User: Here are two sequences, a target and a small designed binder of 90 residues. The target is a lipocalin-like domain-containing protein from Christiangramia: MTRFILIFSLVILSSCSKESEHFEMVDLSVQTLTGEWQLTRKYVSPGGEAIWENVKNGPVYKFSADNTFQYSEEHCLSGTYSLNDDTLNLICSDSDDIRSYHISEITTGSLEISFTGCIESCIYYYEKR
The starting binder, which is the first parent, is this: MERILEILLRLLKAKSEEEREELFRELREEIRRVIEENGYDFSDEEIDEIFEKLRKRVLEAIKNGLSKEHYEELFENFKAYLMRRMEEAQ

This is the structural model for those sequences.
Amino acid sequence: MTRFILIFSLVILSSCSKESEHFEMVDLSVQTLTGEWQLTRKYVSPGGEAIWENVKNGPVYKFSADNTFQYSEEHCLSGTYSLNDDTLNLICSDSDDIRSYHISEITTGSLEISFTGCIESCIYYYEKR
Amino acid sequence: MERILEILLRLLKAKSEEEREELFRELREEIRRVIEENGYDFSDEEIDEIFEKLRKRVLEAIKNGLSKEHYEELFENFKAYLMRRMEEAQ
């Protein structure tokens, strides 16, 4: 009676949401950001309603515990980073450029950031490799 | 439209809150002037909405000490946004 109810509840929870919830929410820190993150989706506003687009073989950020990063595409390939509240600043080694993002969500397996240079919605969704 | 970028670059270099307030006032009026030059008559509410989107990004750039290159990219994105807002008014 009661034992089967517990098993059933676990199954229901695991089948509840596939796309929106991979992992546990975590606090943003150097430790939780450390790892490799591949772009898999982006949210683009074509001048009206925004849409999500899937990205195949997207670029990868590698963040390290020593506050360095590497990127798999051109422009700002590597450098140092800093965290200020929910803001991620990338200081590029190959130029004097600074890239700035707001982090809206970080979990054990996903990272959602927006570029602060956008007037409209520019949201990038990464999955931890 | 070049004056908007000129005002943004002055905001990058501004040293006081009073100077920033003046530059933001100039920025709002320059946005109105550009809209009017393109033949549109936006309400004060519409102009304020457009201005506040840019002001928010500029304040973030100041807080985080972002580069001239960031302000130039912000300007290009704002220009695209403003042109789309005017097209929607057609």
Where do the two meet?

Expert: The structures and binding outcomes we discuss all come from a structure prediction model, not from measurements. In the modelled complex, the binder uses its third and fourth helices and the loop between them. On the target they meet strand residues, including Ile98, Arg99, Ser100 and Phe115, and loops around Pro46 to Gly48, Asp96 to Asp97 and Thr116 to Glu120. That surface mixes greasy patches (Ile98, Phe115, Ile119), acids (Asp97, Glu120), one base (Arg99) and small glycines.

User: The first step makes two substitutions in helix 3, K53E and E60K. How does the variant compare with the parent?

Expert: It is predicted to bind much worse, so the parent stays. In the parent, binder Lys53 lies against target Ile119, while binder Glu60 only grazes His102 and Thr116. The variant has no reliably placed interface, so its new contacts can't be read. One possible reason is that K53E puts a negative charge near the target's Glu120, but the two swaps are not separated.

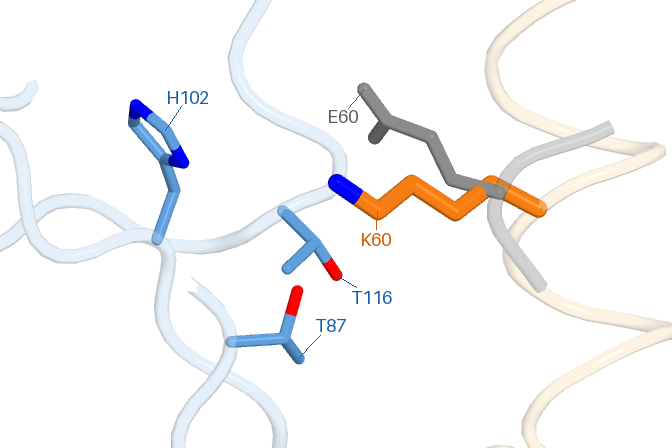
Close-up of E60K, with the old side chain in gray, the new one in orange and target residues Thr87, His102 and Thr116 in blue. In every panel, a dashed line is a polar contact in that particular model; some don't hold up in repeat predictions, and the text doesn't count them.

User: The next step goes to helix 4, with L74I and R84K. What happens?

Expert: Computed binding goes down sharply, and the parent is kept. Binder Leu74 rests on target Gly117 and Ile119. Binder Arg84 covers Gly47 and forms a salt bridge with Glu120. Both substitutions are mild, since Ile is still greasy and Lys still positive, yet the model can't place the variant with confidence. The parent's contacts don't explain so large a drop, or say which change matters more.

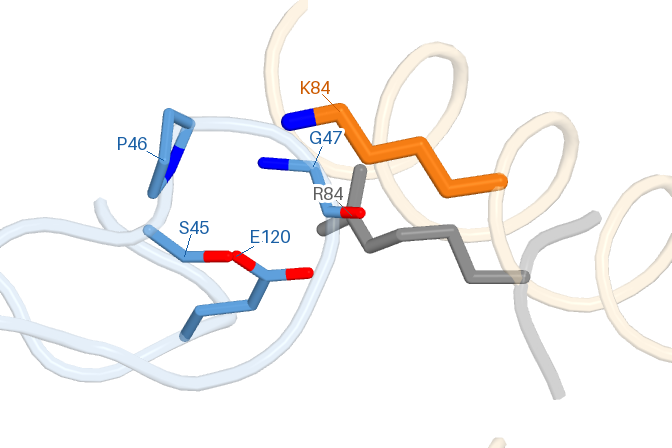
Close-up of R84K near target residues Ser45, Pro46, Gly47 and Glu120.

User: Now a single substitution, H70F, also in helix 4. Does a larger aromatic ring help?

Expert: The variant comes out far behind in the prediction, and the parent is unchanged. Binder His70 sits against target Phe115 and Thr116. Phe is aromatic too, but it lacks the polar nitrogens of His, which may suit Thr116 less well. That is a tentative reading, because the variant's own interface is not predicted reliably.

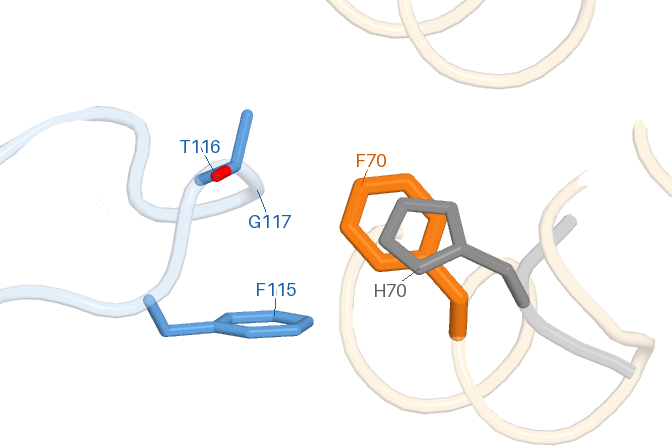
Close-up of H70F near target residues Phe115, Thr116 and Gly117.

User: G65L is next, in the loop between helices 3 and 4. What does a side chain do there?

Expert: It is predicted to bind worse, though the drop is less severe than in the steps so far. The parent carries on. Binder Gly65 only brushes target Ile98, and Leu65 finds no lasting contact of its own. Meanwhile binder Glu69 no longer rests against Asp97. Perhaps the added bulk disturbs the loop, but the contacts don't settle it.

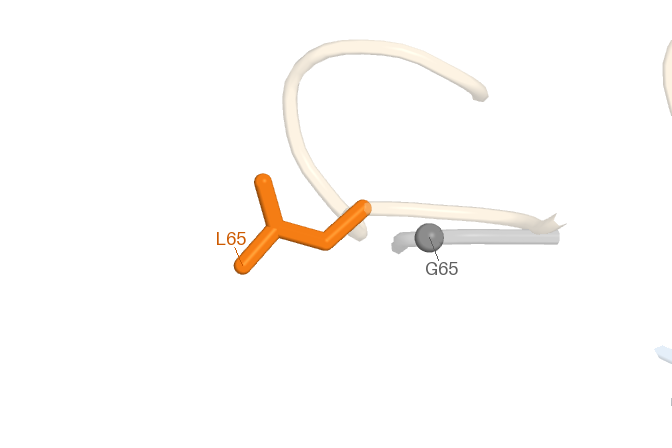
Close-up of G65L, with no target residue close enough to be drawn.

User: And R57M, a single substitution in helix 3?

Expert: This variant is predicted to bind far more weakly, so the parent remains. The side chain of binder Arg57 hydrogen-bonds to the backbone of target Cys118. Met is long enough to reach out but can't form that kind of hydrogen bond, and losing it is a plausible cause. The model offers no trustworthy position for the variant.

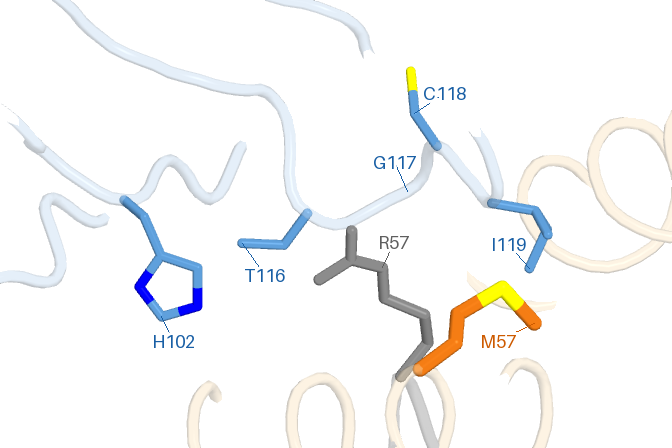
Close-up of R57M, laid onto the parent's pose, near target residues His102, Thr116, Gly117, Cys118 and Ile119.

User: The following step puts a polar residue at the same position: R57Q, together with L66I in the loop. How does that pair do?

Expert: Much worse than the parent in the prediction, so nothing is carried forward. Gln can hydrogen-bond, but it is shorter than Arg and uncharged, so it may not replace Arg57 at the backbone of target Cys118. Binder Leu66 covers Ile98 and Ser100, and Ile is a close relative with a different shape. With no dependable interface to inspect, the blame can't be divided.

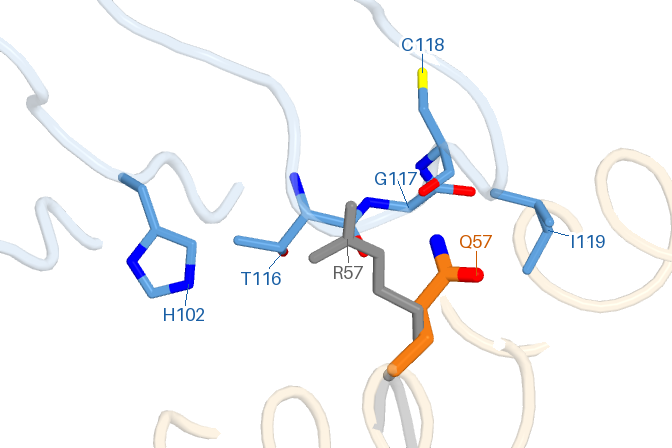
Close-up of R57Q, laid onto the parent's pose, near target residues His102, Thr116, Gly117, Cys118 and Ile119.

User: Next come L66P and R84L together. What is the outcome?

Expert: Computed binding falls steeply, and the parent stays. L66P changes the residue lying on target Ile98 and Ser100, and proline's rigid ring may not suit this loop. R84L gives up the salt bridge with Glu120. Either could hurt, and the pair leaves no confidently modelled contacts to tell them apart.

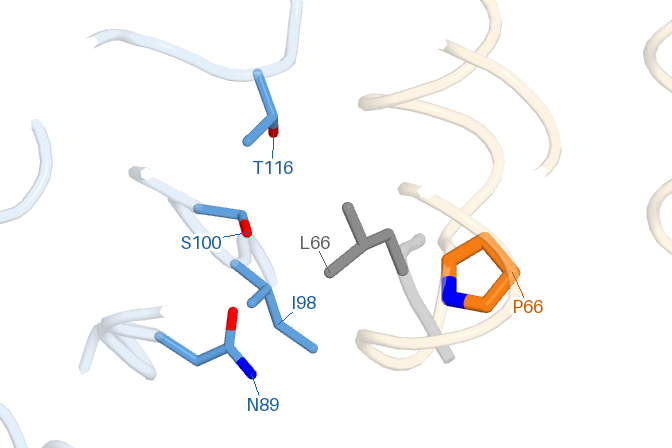
Close-up of L66P, laid onto the parent's pose, near target residues Asn89, Ile98, Ser100 and Thr116.

User: The next step changes two helix 4 residues, E69R and M83K. Where does that lead?

Expert: It comes out ahead in the prediction, so this variant becomes the parent. Binder Glu69 sits close to target Asp97, and two negative charges repel. Arg69 instead forms a salt bridge with Asp97 and also hydrogen-bonds to target His75. Residue 83 has no steady target contact before or after. The visible gain is therefore at position 69, although M83K is never tested apart from it.

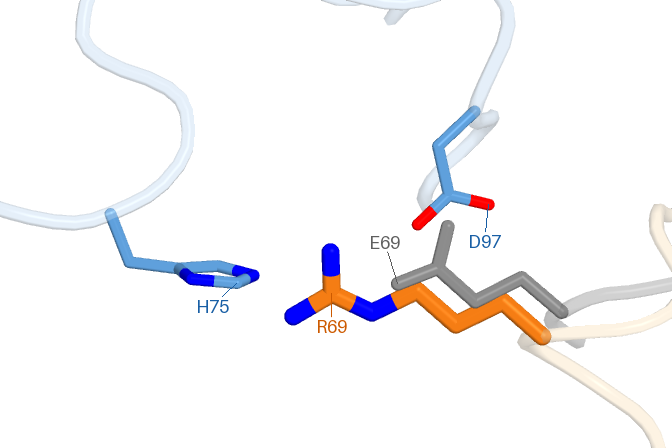
Close-up of E69R near target residues His75 and Asp97.

User: Against this new parent, E60V and N77Y are made together. Better or worse?

Expert: Far worse, by the prediction, and the parent is kept. Binder Asn77, in helix 4, uses its side chain to hydrogen-bond to the backbone of target Gly117. Tyr is much bulkier and may not fit where the small amide does. E60V also removes a charge at the edge, near His102 and Thr116. The variant's placement is too uncertain to show which matters.

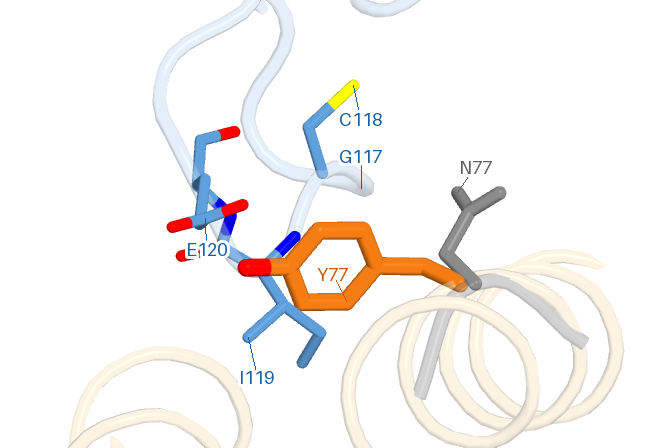
Close-up of N77Y, laid onto the parent's pose, near target residues Gly117, Cys118, Ile119 and Glu120.

User: Then two neighbouring loop substitutions, G65K and L66R. What do they do?

Expert: The pair is predicted to bind much more weakly, and the parent stands. Binder Leu66 is a greasy contact for target Ile98, next to Ser100, and L66R swaps it for a charged side chain. That mismatch may contribute. G65K adds a second long, charged group beside it, so the effects can't be separated, and no firm contacts are predicted for either.

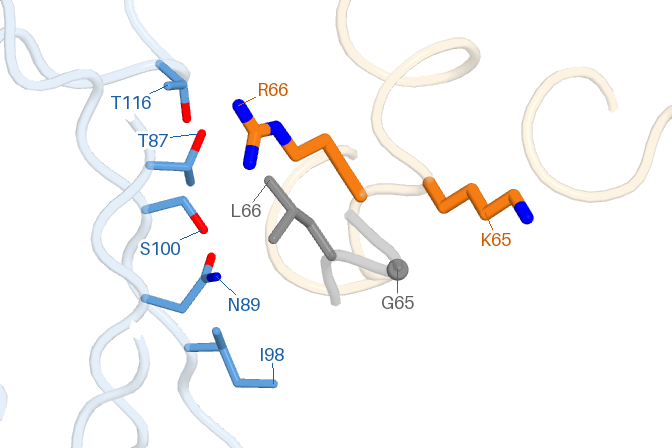
Close-up of L66R and G65K near target residues Thr87, Asn89, Ile98, Ser100 and Thr116.

User: K53I and R84Y follow, one in helix 3 and one in helix 4. How do they fare?

Expert: They fall far behind the parent in the prediction and are not carried forward. Binder Lys53 lies on target Ile119, and Arg84 covers Gly48 while pairing with Glu120. Both substitutions remove a positive charge close to that acid, which may be costly. Tyr could still cover a glycine, but the model gives no interface solid enough to check.

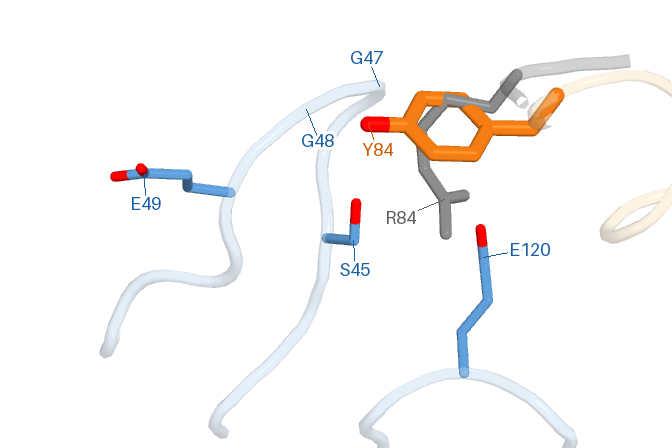
Close-up of R84Y near target residues Ser45, Gly47, Gly48, Glu49 and Glu120.

User: What about S67H, in the loop, with N77W in helix 4?

Expert: Computed binding drops by a wide margin, so the parent is retained. Binder Ser67 hydrogen-bonds to target Asp97, and Asn77 to the backbone of Gly117. Each small polar side chain gives way to a larger ring, and crowding is a reasonable suspicion. No reliable pose emerges, so it remains one, and neither change can be singled out.

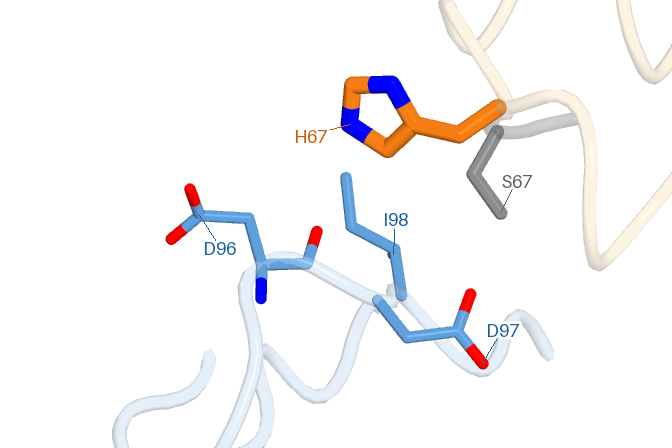
Close-up of S67H, laid onto the parent's pose, near target residues Asp96, Asp97 and Ile98.

User: E60F and L66I are tried together next. What is the result?

Expert: Predicted binding is much worse, and the parent holds its place. Binder Glu60 barely reaches target His102 and Thr116, so Phe trades a charge at the edge for a large greasy ring. L66I reshapes the side chain over Ile98 and Ser100. Neither fact clearly accounts for such a large loss, and the variant's contacts are not modelled with confidence.

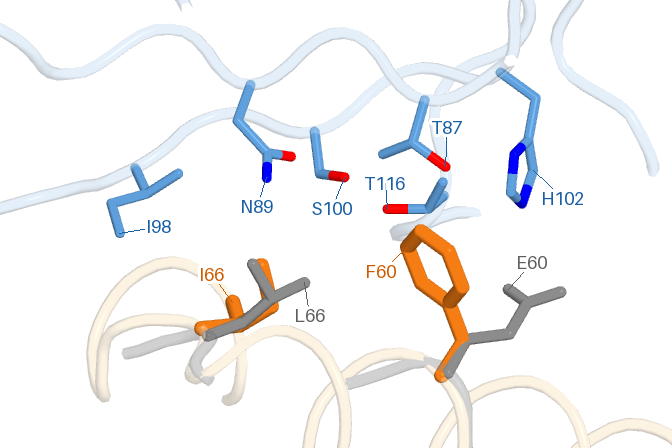
Close-up of E60F and L66I, laid onto the parent's pose, near target residues Thr87, Asn89, Ile98, Ser100, His102 and Thr116.

User: Another pair touches the loop and helix 4: L66V with R84L. How does it compare?

Expert: This one is predicted to bind better, and it becomes the parent. Val66 is smaller and now only skims target Ile98 and Ser100. Leu84 loses the salt bridge with Glu120 but lies on Pro46 and Gly47, where a greasy side chain plausibly fits. Elsewhere, binder Lys53 takes up a salt bridge with Glu120, and Asn64 hydrogen-bonds to Ser100. There are losses too: Arg69 gives up its links to Asp97 and His75, and Leu74 leaves Ile119. The credit belongs to the pair.

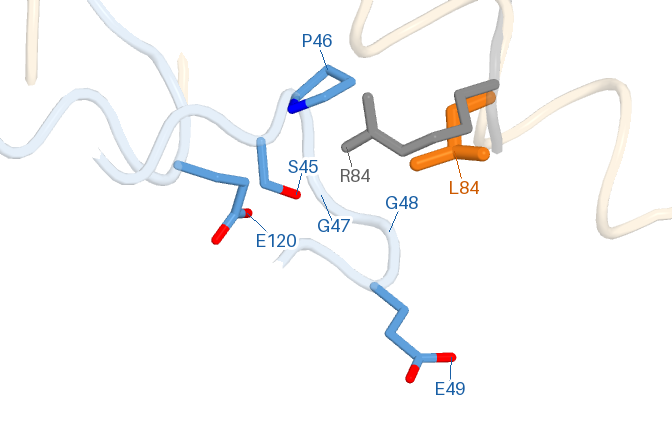
Close-up of R84L near target residues Ser45, Pro46, Gly47, Gly48, Glu49 and Glu120.

User: From that parent, the next step is S67G with Y81P. What does the prediction say?

Expert: It puts the variant far behind, so the parent is unchanged. The side chain of binder Ser67 hydrogen-bonds to target Asp97 and to the backbone of Ile98, and glycine has no side chain to do either. Binder Tyr81 covers Ile119 and Glu120 from helix 4, and proline tends to disrupt a helix. Both are likely harmful, but the step doesn't weigh them separately.

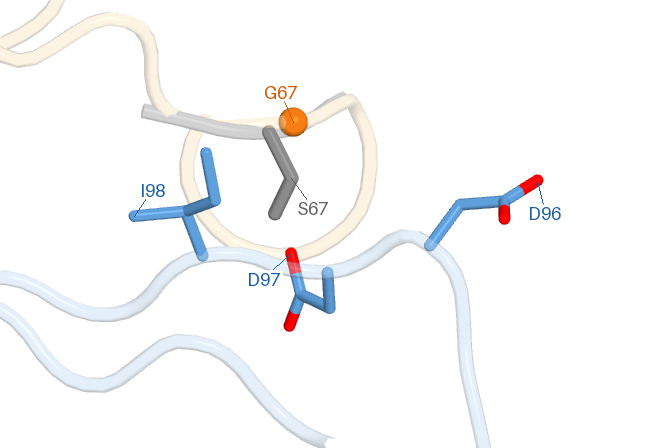
Close-up of S67G near target residues Asp96, Asp97 and Ile98.

User: H70F comes round again, now on the current parent. Is the answer the same?

Expert: No. This time predicted binding is about level, and with no clear gain the parent stays. Phe70 still covers target Phe115, Thr116 and Gly117, but the hydrogen bond between His70 and Thr116 is gone. Binder Glu60 now leans on Thr116, which may offset that loss. The effect of this substitution evidently depends on the design around it.

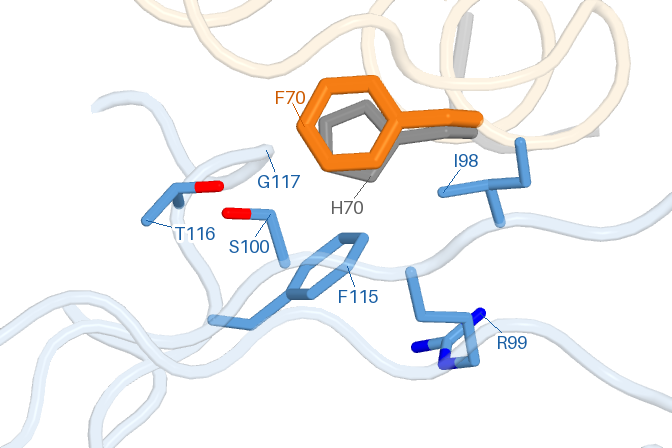
Close-up of H70F near target residues Ile98, Arg99, Ser100, Phe115, Thr116 and Gly117.

User: Then L84F, a single substitution in helix 4. What does a ring do in place of Leu?

Expert: The variant is predicted to bind more tightly, and it becomes the parent. Leu84 lies on target Pro46 and Gly47, while Phe84 covers Gly47 and Gly48. A flat, greasy ring plausibly suits glycines, which have no side chains to get in its way. Binder Arg69 also regains its salt bridge with Asp97.

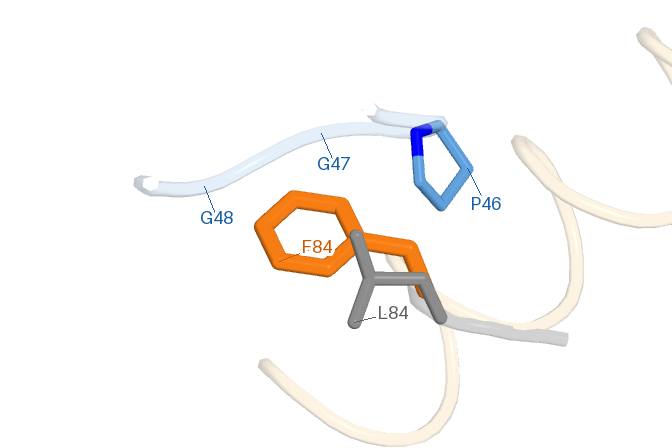
Close-up of L84F near target residues Pro46, Gly47 and Gly48.

User: Which design is best once all the steps are done?

Expert: The one carrying L66V, E69R, M83K and Phe in place of Arg84. It comes out far ahead of the starting binder in the prediction, with a confidently modelled interface. Its sequence is: MERILEILLRLLKAKSEEEREELFRELREEIRRVIEENGYDFSDEEIDEIFEKLRKRVLEAIKNGVSKRHYEELFENFKAYLKFRMEEAQ

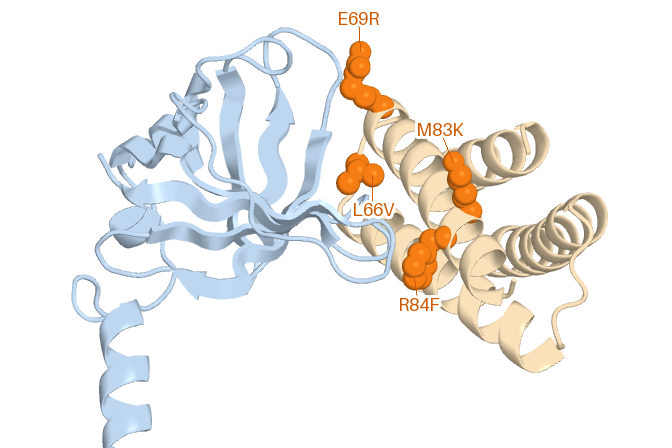
The whole final complex, with the target in pale blue, the binder in pale orange and the side chains that differ from the start as orange spheres.

User: So what does this target want from a binder?

Expert: The predictions favor matching each patch with its own chemistry.

Near target Asp97, they favor a positive side chain at binder position 69 and a small hydroxyl at 67. Arg69 replaces a repelling Glu, though it arrives with M83K. Gly and His at 67 appear only in failing pairs.

Over the Gly47 and Gly48 loop, they favor a greasy side chain at 84, and Phe beats Leu in a direct comparison. Lys and Tyr there fail only alongside other changes, so neither is ruled out.

Around Gly117 to Glu120, polar groups that reach the backbone look valuable. Arg57 is the clearest case, since Met alone is much worse. Asn77 is best kept, as Tyr and Trp both sit in failing pairs. Lys53 can pair with Glu120, and its swaps to Glu and Ile also fail in company. Leu74, Phe78 and Tyr81 add greasy cover, and proline at 81 is a poor bet inside a helix.

Beside Phe115, His70 is a sound choice: Phe there ranges from much worse to neutral, depending on the parent. Glu73, never varied, forms a salt bridge with target Arg99.

In the loop, keep Gly65, because Leu alone is worse. Val66 belongs to a winning pair, while Ile, Pro and Arg at 66 occur only in losing ones, so that preference is less certain.

Above all, avoid like charges facing each other, and avoid bulk where a small polar group already makes a hydrogen bond.